The target was GemA protein from Methylococcaceae, possibly a single domain of it: MQQSSKFDRKKHLQLLAIGKQQLGWDDEFYRGIWLPLRGARPDADRRYSAATLDDGQLRAALEEMRRQGFKPAAKSAGSRKLADDAQSKKIRALWLQLHKTGKVRDPSEAALARWIAGQFKTSSGIEALQWISREQASRIIEQLKKWLDR

The starting design was a 65-residue minibinder: DEEEERQAFLDLLAYSLIEIARRNGITDPGDMAARRSLVREYFEDDFGTEDDVDAIVAAIRRALA

Modelled complex:
């Protein structure tokens, strides 16, 4: 017995769009293989579209994405604040200063990301800077300043 | 309650879209034109109005603030 809100098609469709990206699916797989298997039909451009799925198909499709590893609900911890533009600019500036003073050999973003990953014992790699919290960014800034002063 | 749930969902979308934008080379927090274009592209099948795009873009702006 449904007690509250109606099935929210828009929310489900938006989650599928995010889910395919989180799972790393390219458009060829998502539209050419996965959506047809979920029961989707091609739209006016002959592209398979999640919008053609009925409510039951949408629910089942999202459940399948969750089985594949999609995490559609953000926990409170998952909504942590990301480092802002000023913190990111400061980190990059300090990294370049370390390079100018000979303490860092490779000034690239990739090298910075690897160094950050090492500081937090994460294997995030190249994209670590984009995912660090404001608190982590503050710690990185202090560590880079200390390194620069050595 | 209903507005709180809507805002929480928009925040979930925003954090996901910030990651997606970064993967596509859109890293400047101030590049809202590129981020709006990305939202339109990814949700084209799902959207009927600019109001939905506006709501998601506003959530991205809040998350980046």

The site centred on a target helix bearing Lys10, Lys11, Gln14, Leu15, Ala17, Ile18 and Gln21. The binder covered it mainly with hydrophobic side chains from its first two helices, while acidic residues paired with target Lys10 and Arg31. Binder helix 1 also reached target Pro72, Ala73, Leu82 and Trp131. All structures and effects described here were computed, and none was confirmed by experiment. Each mutant was made from, and compared with, the best design so far, called the reference.

## Mutant 1: position 12

Glutamine in place of Leu12, in binder helix 1, increased predicted affinity and was carried forward. Leucine had rested against target Pro72 and Ala73, whereas glutamine touched only Pro72 in a shifted pose. These contacts alone did not explain the gain.

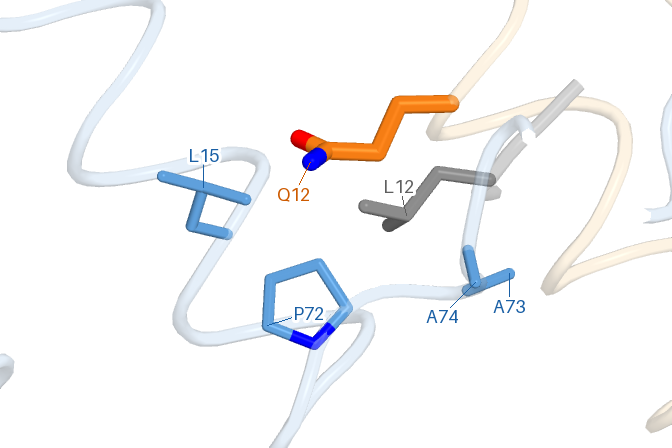
Glutamine (orange) in place of Leu12 (gray), with target Leu15, Pro72, Ala73 and Ala74 in blue. These views use one predicted model apiece and draw its polar contacts as dashes; the text follows the consensus of the predictions, so the two can differ.

## Mutant 2: positions 1 and 42

Serine in place of Asp1, with valine in place of Tyr42, was predicted to be beneficial, and both entered the reference. Position 1 had no stable target contact before or after. In helix 2, tyrosine had lain against target Gln21, and valine reached Ala17 as well. The smaller side chain may have let the helix settle better, but neither mutation was tested alone. The binder also moved, bringing its Glu44 near the like-charged target Asp27.

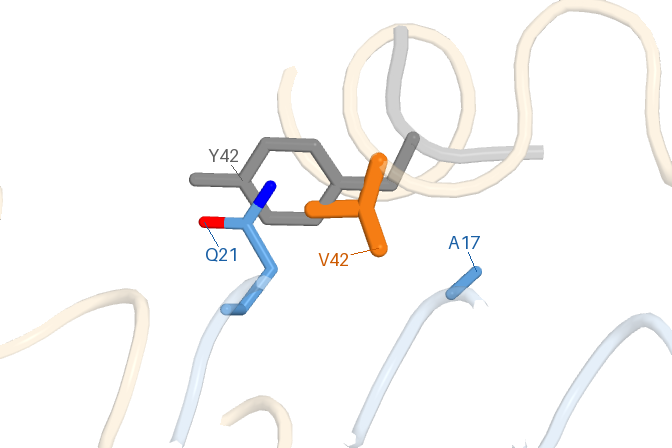
Valine in place of Tyr42 beside target Ala17 and Gln21, with the old binder laid onto the new pose.

## Mutant 3: position 13

Methionine in place of Leu13 was disfavored by the calculation. From helix 1, leucine had touched target Gln14 and Ile18, but methionine kept only Gln14. The branched side chain probably fitted against Ile18 better than a slender, flexible one.

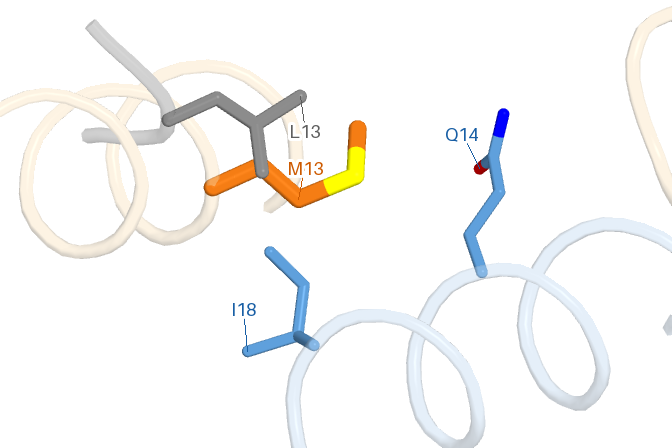
Methionine in place of Leu13, with target Gln14 and Ile18.

## Mutant 4: position 12

Asparagine in place of Gln12 was predicted to be neutral, and glutamine stayed. In the current reference, glutamine touched target Ala73 and hydrogen-bonded to the Ala74 backbone. The shorter amide kept only the Ala73 contact as the pose changed, suggesting that the bond was dispensable.

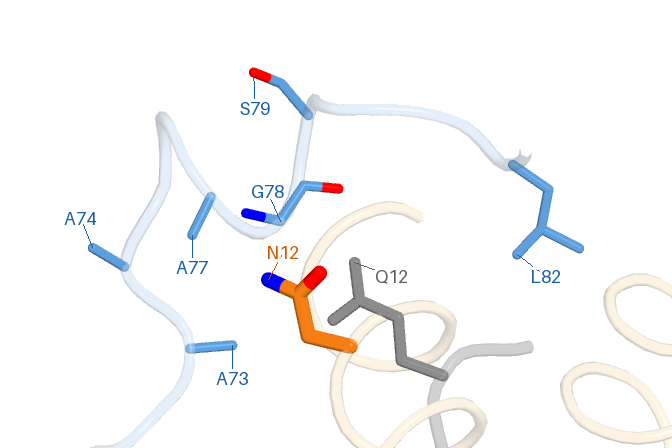
Asparagine in place of Gln12, near target Ala73, Ala74 and Leu82.

## Mutant 5: position 9

Predicted affinity decreased with methionine in place of Phe9. The ring, on helix 1, had spanned target Lys11, Gln14 and Leu15, and methionine lost Gln14. A broad aromatic face appeared to cover this patch better. In the altered pose, binder Arg23 gained a hydrogen bond to the target Gln22 backbone, which evidently did not compensate.

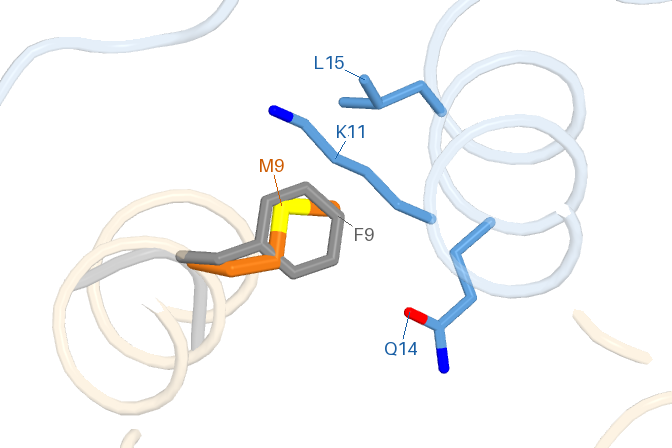
Methionine in place of Phe9 at target Lys11, Gln14 and Leu15, with the old binder superposed on the new pose.

## Mutant 6: position 12

Leucine in place of Gln12, a return to the starting residue, left predicted affinity about the same and was not kept. The binder shifted, trading its contact with target Ala73 and its bond to Ala74 for a contact with Pro72. Glutamine's earlier advantage thus seemed to depend on the surrounding sequence or pose.

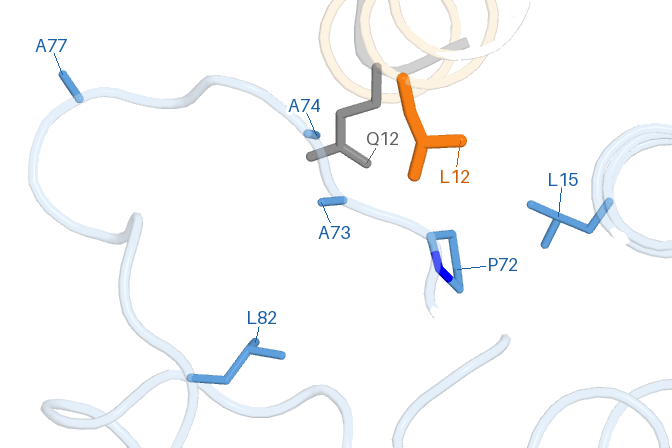
Leucine in place of Gln12, near target Leu15, Pro72, Ala73 and Ala74.

## Mutant 7: position 14

Glutamine in place of the binder's Ala14 was expected to hurt severely. Neither residue made a lasting target contact, so the contacts offered no explanation. Since the pose moved, one possibility is that the larger polar side chain disturbed the seating of helix 1 within the binder.

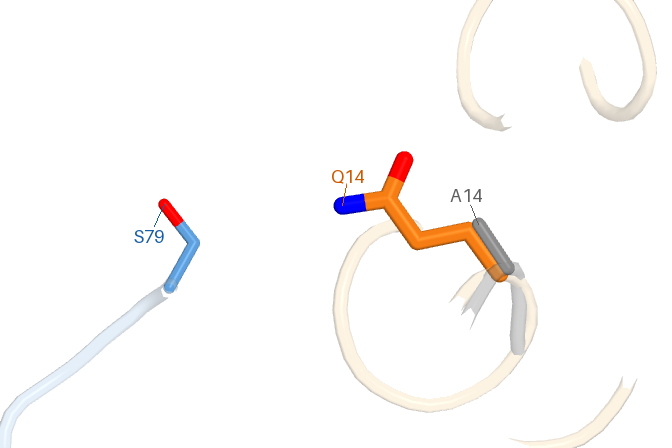
Glutamine in place of Ala14, with target Ser79 and the old binder laid onto the new pose.

## Mutant 8: positions 19 and 22

Tyrosines in place of Glu19 and Arg22, both in helix 1, were predicted to be deleterious. Glu19 had sat near the like charge of target Glu127, and Arg22 had no regular partner. In the shifted complex, Tyr19 met target Trp131 and Tyr22 met target Leu82. These seemingly favorable contacts did not account for the loss, which could not be assigned to either mutation.

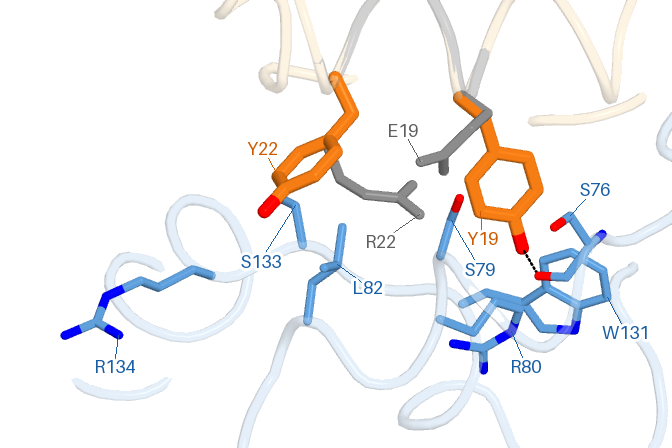
Tyrosines in place of Glu19 and Arg22 near target Leu82 and Trp131, with the old binder superposed on the new pose.

## Mutant 9: positions 45 and 46

With tyrosine in place of Asp45 and valine in place of Asp46, predicted affinity decreased sharply. In this binder loop, Asp45 had formed salt bridges with target Arg31 and Arg47, while Asp46 leaned on target Leu13. The mutant could not be placed reliably, so its contacts were unknown. Removing negative charge beside the arginines was a plausible cause, although the mutations were not separated.

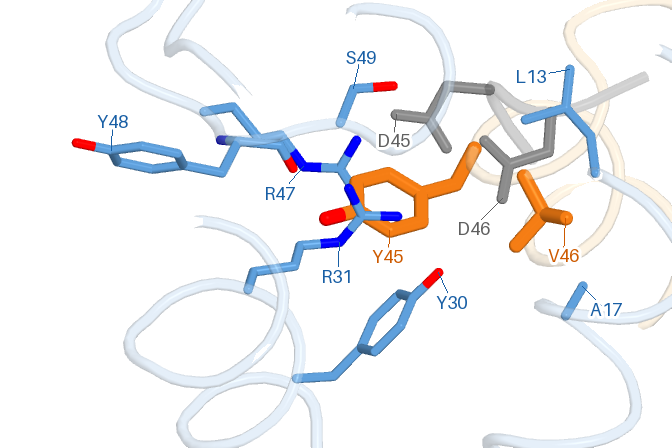
Tyrosine in place of Asp45 and valine in place of Asp46, laid onto the earlier pose near target Leu13, Arg31 and Arg47.

## Mutant 10: positions 19 and 44

The calculation was indifferent to aspartate in place of Glu19 combined with lysine in place of Glu44, and the reference stood. Asp19 only grazed target Glu127. In the loop, Lys44 paired with target Asp27, replacing a like-charge approach, but gave up glutamate's salt bridges to target Arg31 and Arg47. As the pose adjusted, binder Ile20 reached target Ile18 and binder Arg23 bonded to the target Gln22 backbone. Gains and losses may have cancelled.

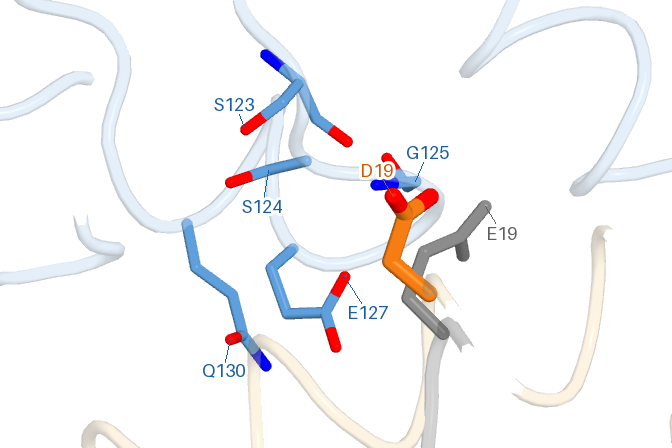
Aspartate in place of Glu19, near target Ser124, Glu127 and Gln130.

## Mutant 11: position 47

Glutamate in place of Phe47 was favored by the calculation and joined the reference. The loop phenylalanine had by then no persistent target contact. Glutamate lay along target Arg9 and Leu13 and formed a salt bridge with Arg9, so an acid probably suited this basic region better than an idle ring. In the new pose, binder Asp45 lost its bridge to target Arg47 but gained contact with Ser49 and a hydrogen bond to the Ala50 backbone. Binder Gln12 bonded to the backbone of target Pro72.

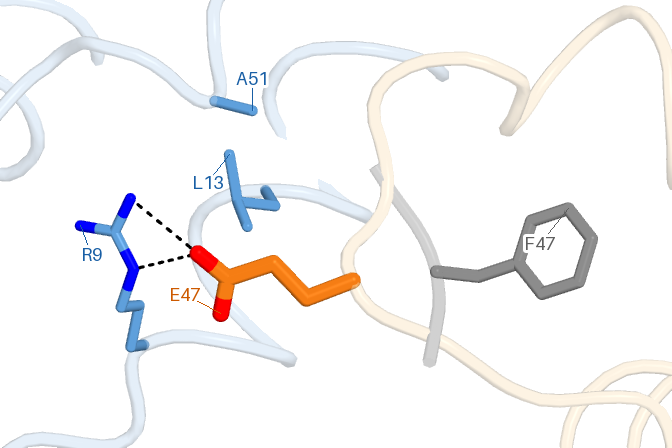
Glutamate in place of Phe47 at target Arg9, Leu13 and Ala51, with the old binder laid onto the new pose.

## Mutant 12: position 44

Glutamine in place of Glu44 was expected neither to help nor to hurt, and was not adopted. The amide exchanged salt bridges with target Arg31 and Arg47 for a hydrogen bond to Arg47, while neighboring contacts rearranged. As with lysine, relief of repulsion from target Asp27 may have offset the lost attraction.

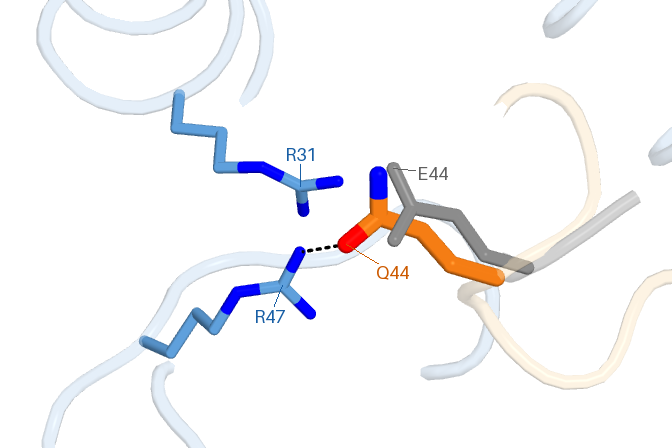
Glutamine in place of Glu44, with target Arg31 and Arg47.

## Mutant 13: positions 17 and 23

Tyrosine in place of Leu17, together with alanine in place of Arg23, decreased predicted affinity. Tyrosine kept leucine's contact with target Ile18. Arg23 had brushed target Gln21 and Gln22, whereas Ala23 met target Trp131. Helix 1 picked up other contacts as the binder moved, but binder Phe43 lost target Ala17 and Ile18. The bulkier tyrosine might have displaced that ring, though the paired mutations left the cause open.

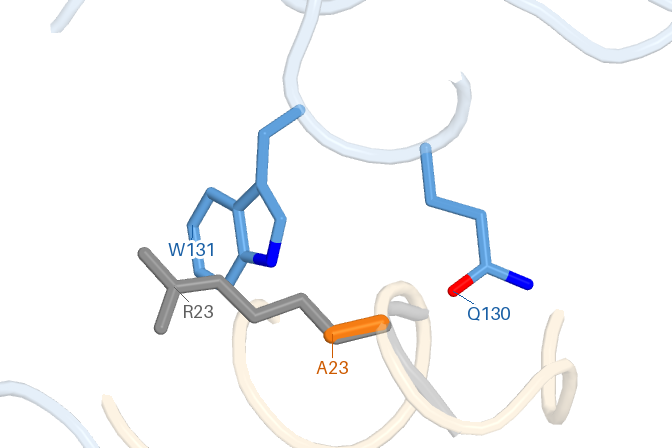
Alanine in place of Arg23 near target Gln130 and Trp131, with the old binder superposed on the new pose.

## Mutant 14: positions 23 and 27

Serine in place of Arg23 and tyrosine in place of Thr27 were jointly disfavored by the calculation. Ser23 hydrogen-bonded to target Ser124, and loop position 27, previously unengaged, bonded through its backbone to target Trp131. Meanwhile binder Leu13 lost target Ile18, and binder Gln12 and Ser16 lost their bonds to target Pro72 and Gln22. The shifted binder seemed to have gained peripheral contacts at the expense of central ones.

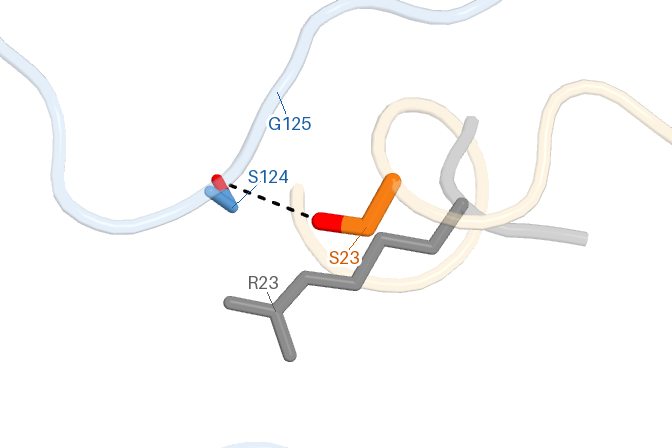
Serine in place of Arg23 beside target Ser124 and Gly125, with the old binder laid onto the new pose.

## Mutant 15: position 23

Glutamate in place of Arg23 was predicted to be neutral, so arginine remained. Its glancing contacts with target Gln21 and Gln22 disappeared, and the binder's acidic loop changed partners, with Asp45 leaving target Ser49 and Ala50 for Arg47. Tolerance of a charge reversal suggested that this helix 1 side chain contributed little.

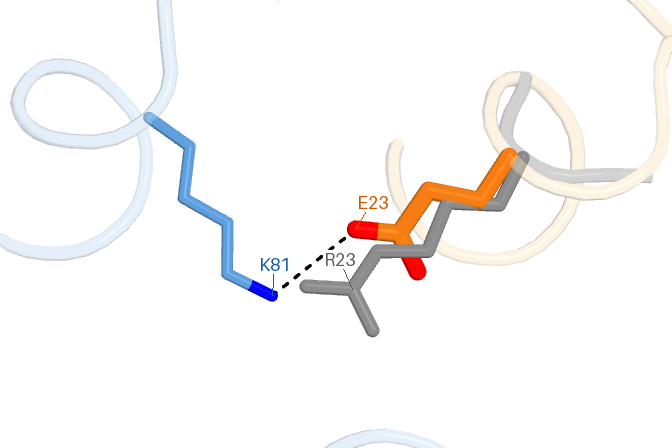
Glutamate in place of Arg23, with target Lys81 and the old binder superposed on the new pose.

## Mutant 16: position 15

Predicted affinity hardly changed with arginine in place of Tyr15, and the reference was retained. Tyrosine had rested on target Lys75 and Trp131, whereas arginine hydrogen-bonded to the backbone of target Ala74 and Gly78. Contacts elsewhere were both made and broken. This helix 1 position apparently accepted either aromatic contact or polar bonding.

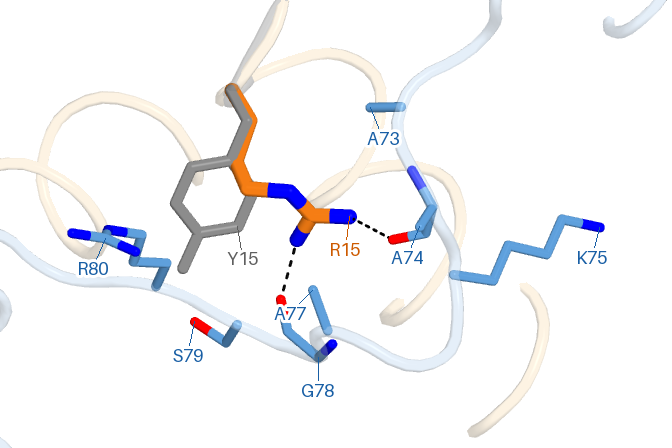
Arginine in place of Tyr15 near target Ala74, Lys75 and Gly78, with the old binder laid onto the new pose.

## Mutant 17: position 35

Tyrosine in place of Arg35, in helix 2, was neutral in the calculation and was not carried forward. Neither side chain engaged the target consistently. The pose nevertheless shifted: binder Asp52 gained a hydrogen bond to target Gln14, and binder Glu47 lost target Arg9. That salt bridge therefore appeared replaceable.

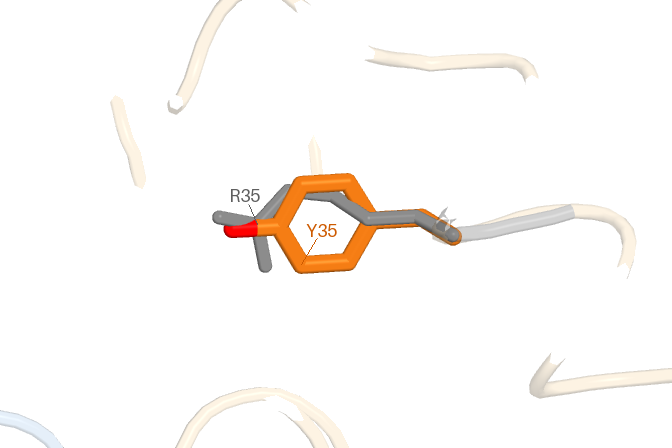
Tyrosine in place of Arg35, with the old binder superposed on the new pose and no target residue close enough to draw.

## Mutant 18: position 20

Serine in place of Ile20 was predicted to be strongly deleterious. From helix 1, isoleucine had pressed against target Gln21, which serine scarcely reached. The binder moved, its Val42 lost target Ala17, and its Gln12 and Ser16 lost their hydrogen bonds. Nonpolar bulk here probably helped seat the wider interface.

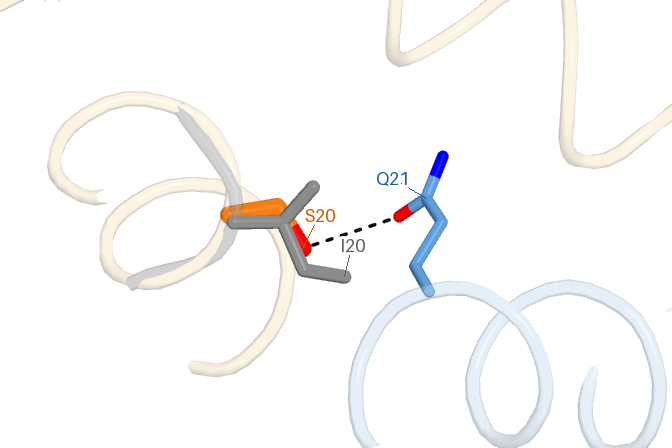
Serine in place of Ile20 at target Gln21, with the old binder laid onto the new pose.

## What the predictions favored

Mutant 11 was the best design overall: SEEEERQAFLDQLAYSLIEIARRNGITDPGDMAARRSLVREVFEDDEGTEDDVDAIVAAIRRALA

It carried serine in place of Asp1, glutamine in place of Leu12, valine in place of Tyr42 and glutamate in place of Phe47. Its predicted affinity was far above that of the start, and its interface was modelled with confidence.

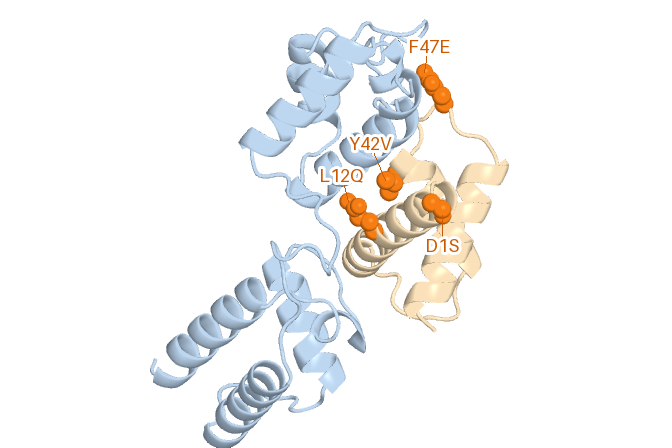
The final complex, with the target pale blue, the binder pale orange and side chains that differ from the start as orange spheres.

The predictions favored a closely fitted hydrophobic face against the target helix from Lys11 to Gln21. On the binder, this meant an aromatic ring at position 9, branched aliphatic side chains at 13 and 20, and probably a compact one at 42, alongside Leu17 and Phe43. They also favored acids at binder positions 47 and probably 45, facing target Arg9 and Arg31. Binder Ser16 and Asp52 added polar links to target Gln22 and Lys10 but were never varied. Binder positions 12, 15, 23, 35 and 44 tolerated the single mutations tried.

The calculations argued against methionine at binder positions 9 and 13, a small polar residue at 20, glutamine in place of Ala14, and stripping the acids from 45 and 46 together. They also disfavored the double mutants that gained contacts around target Trp131, which suggested preserving the fit on the central helix before extending the interface at its rim.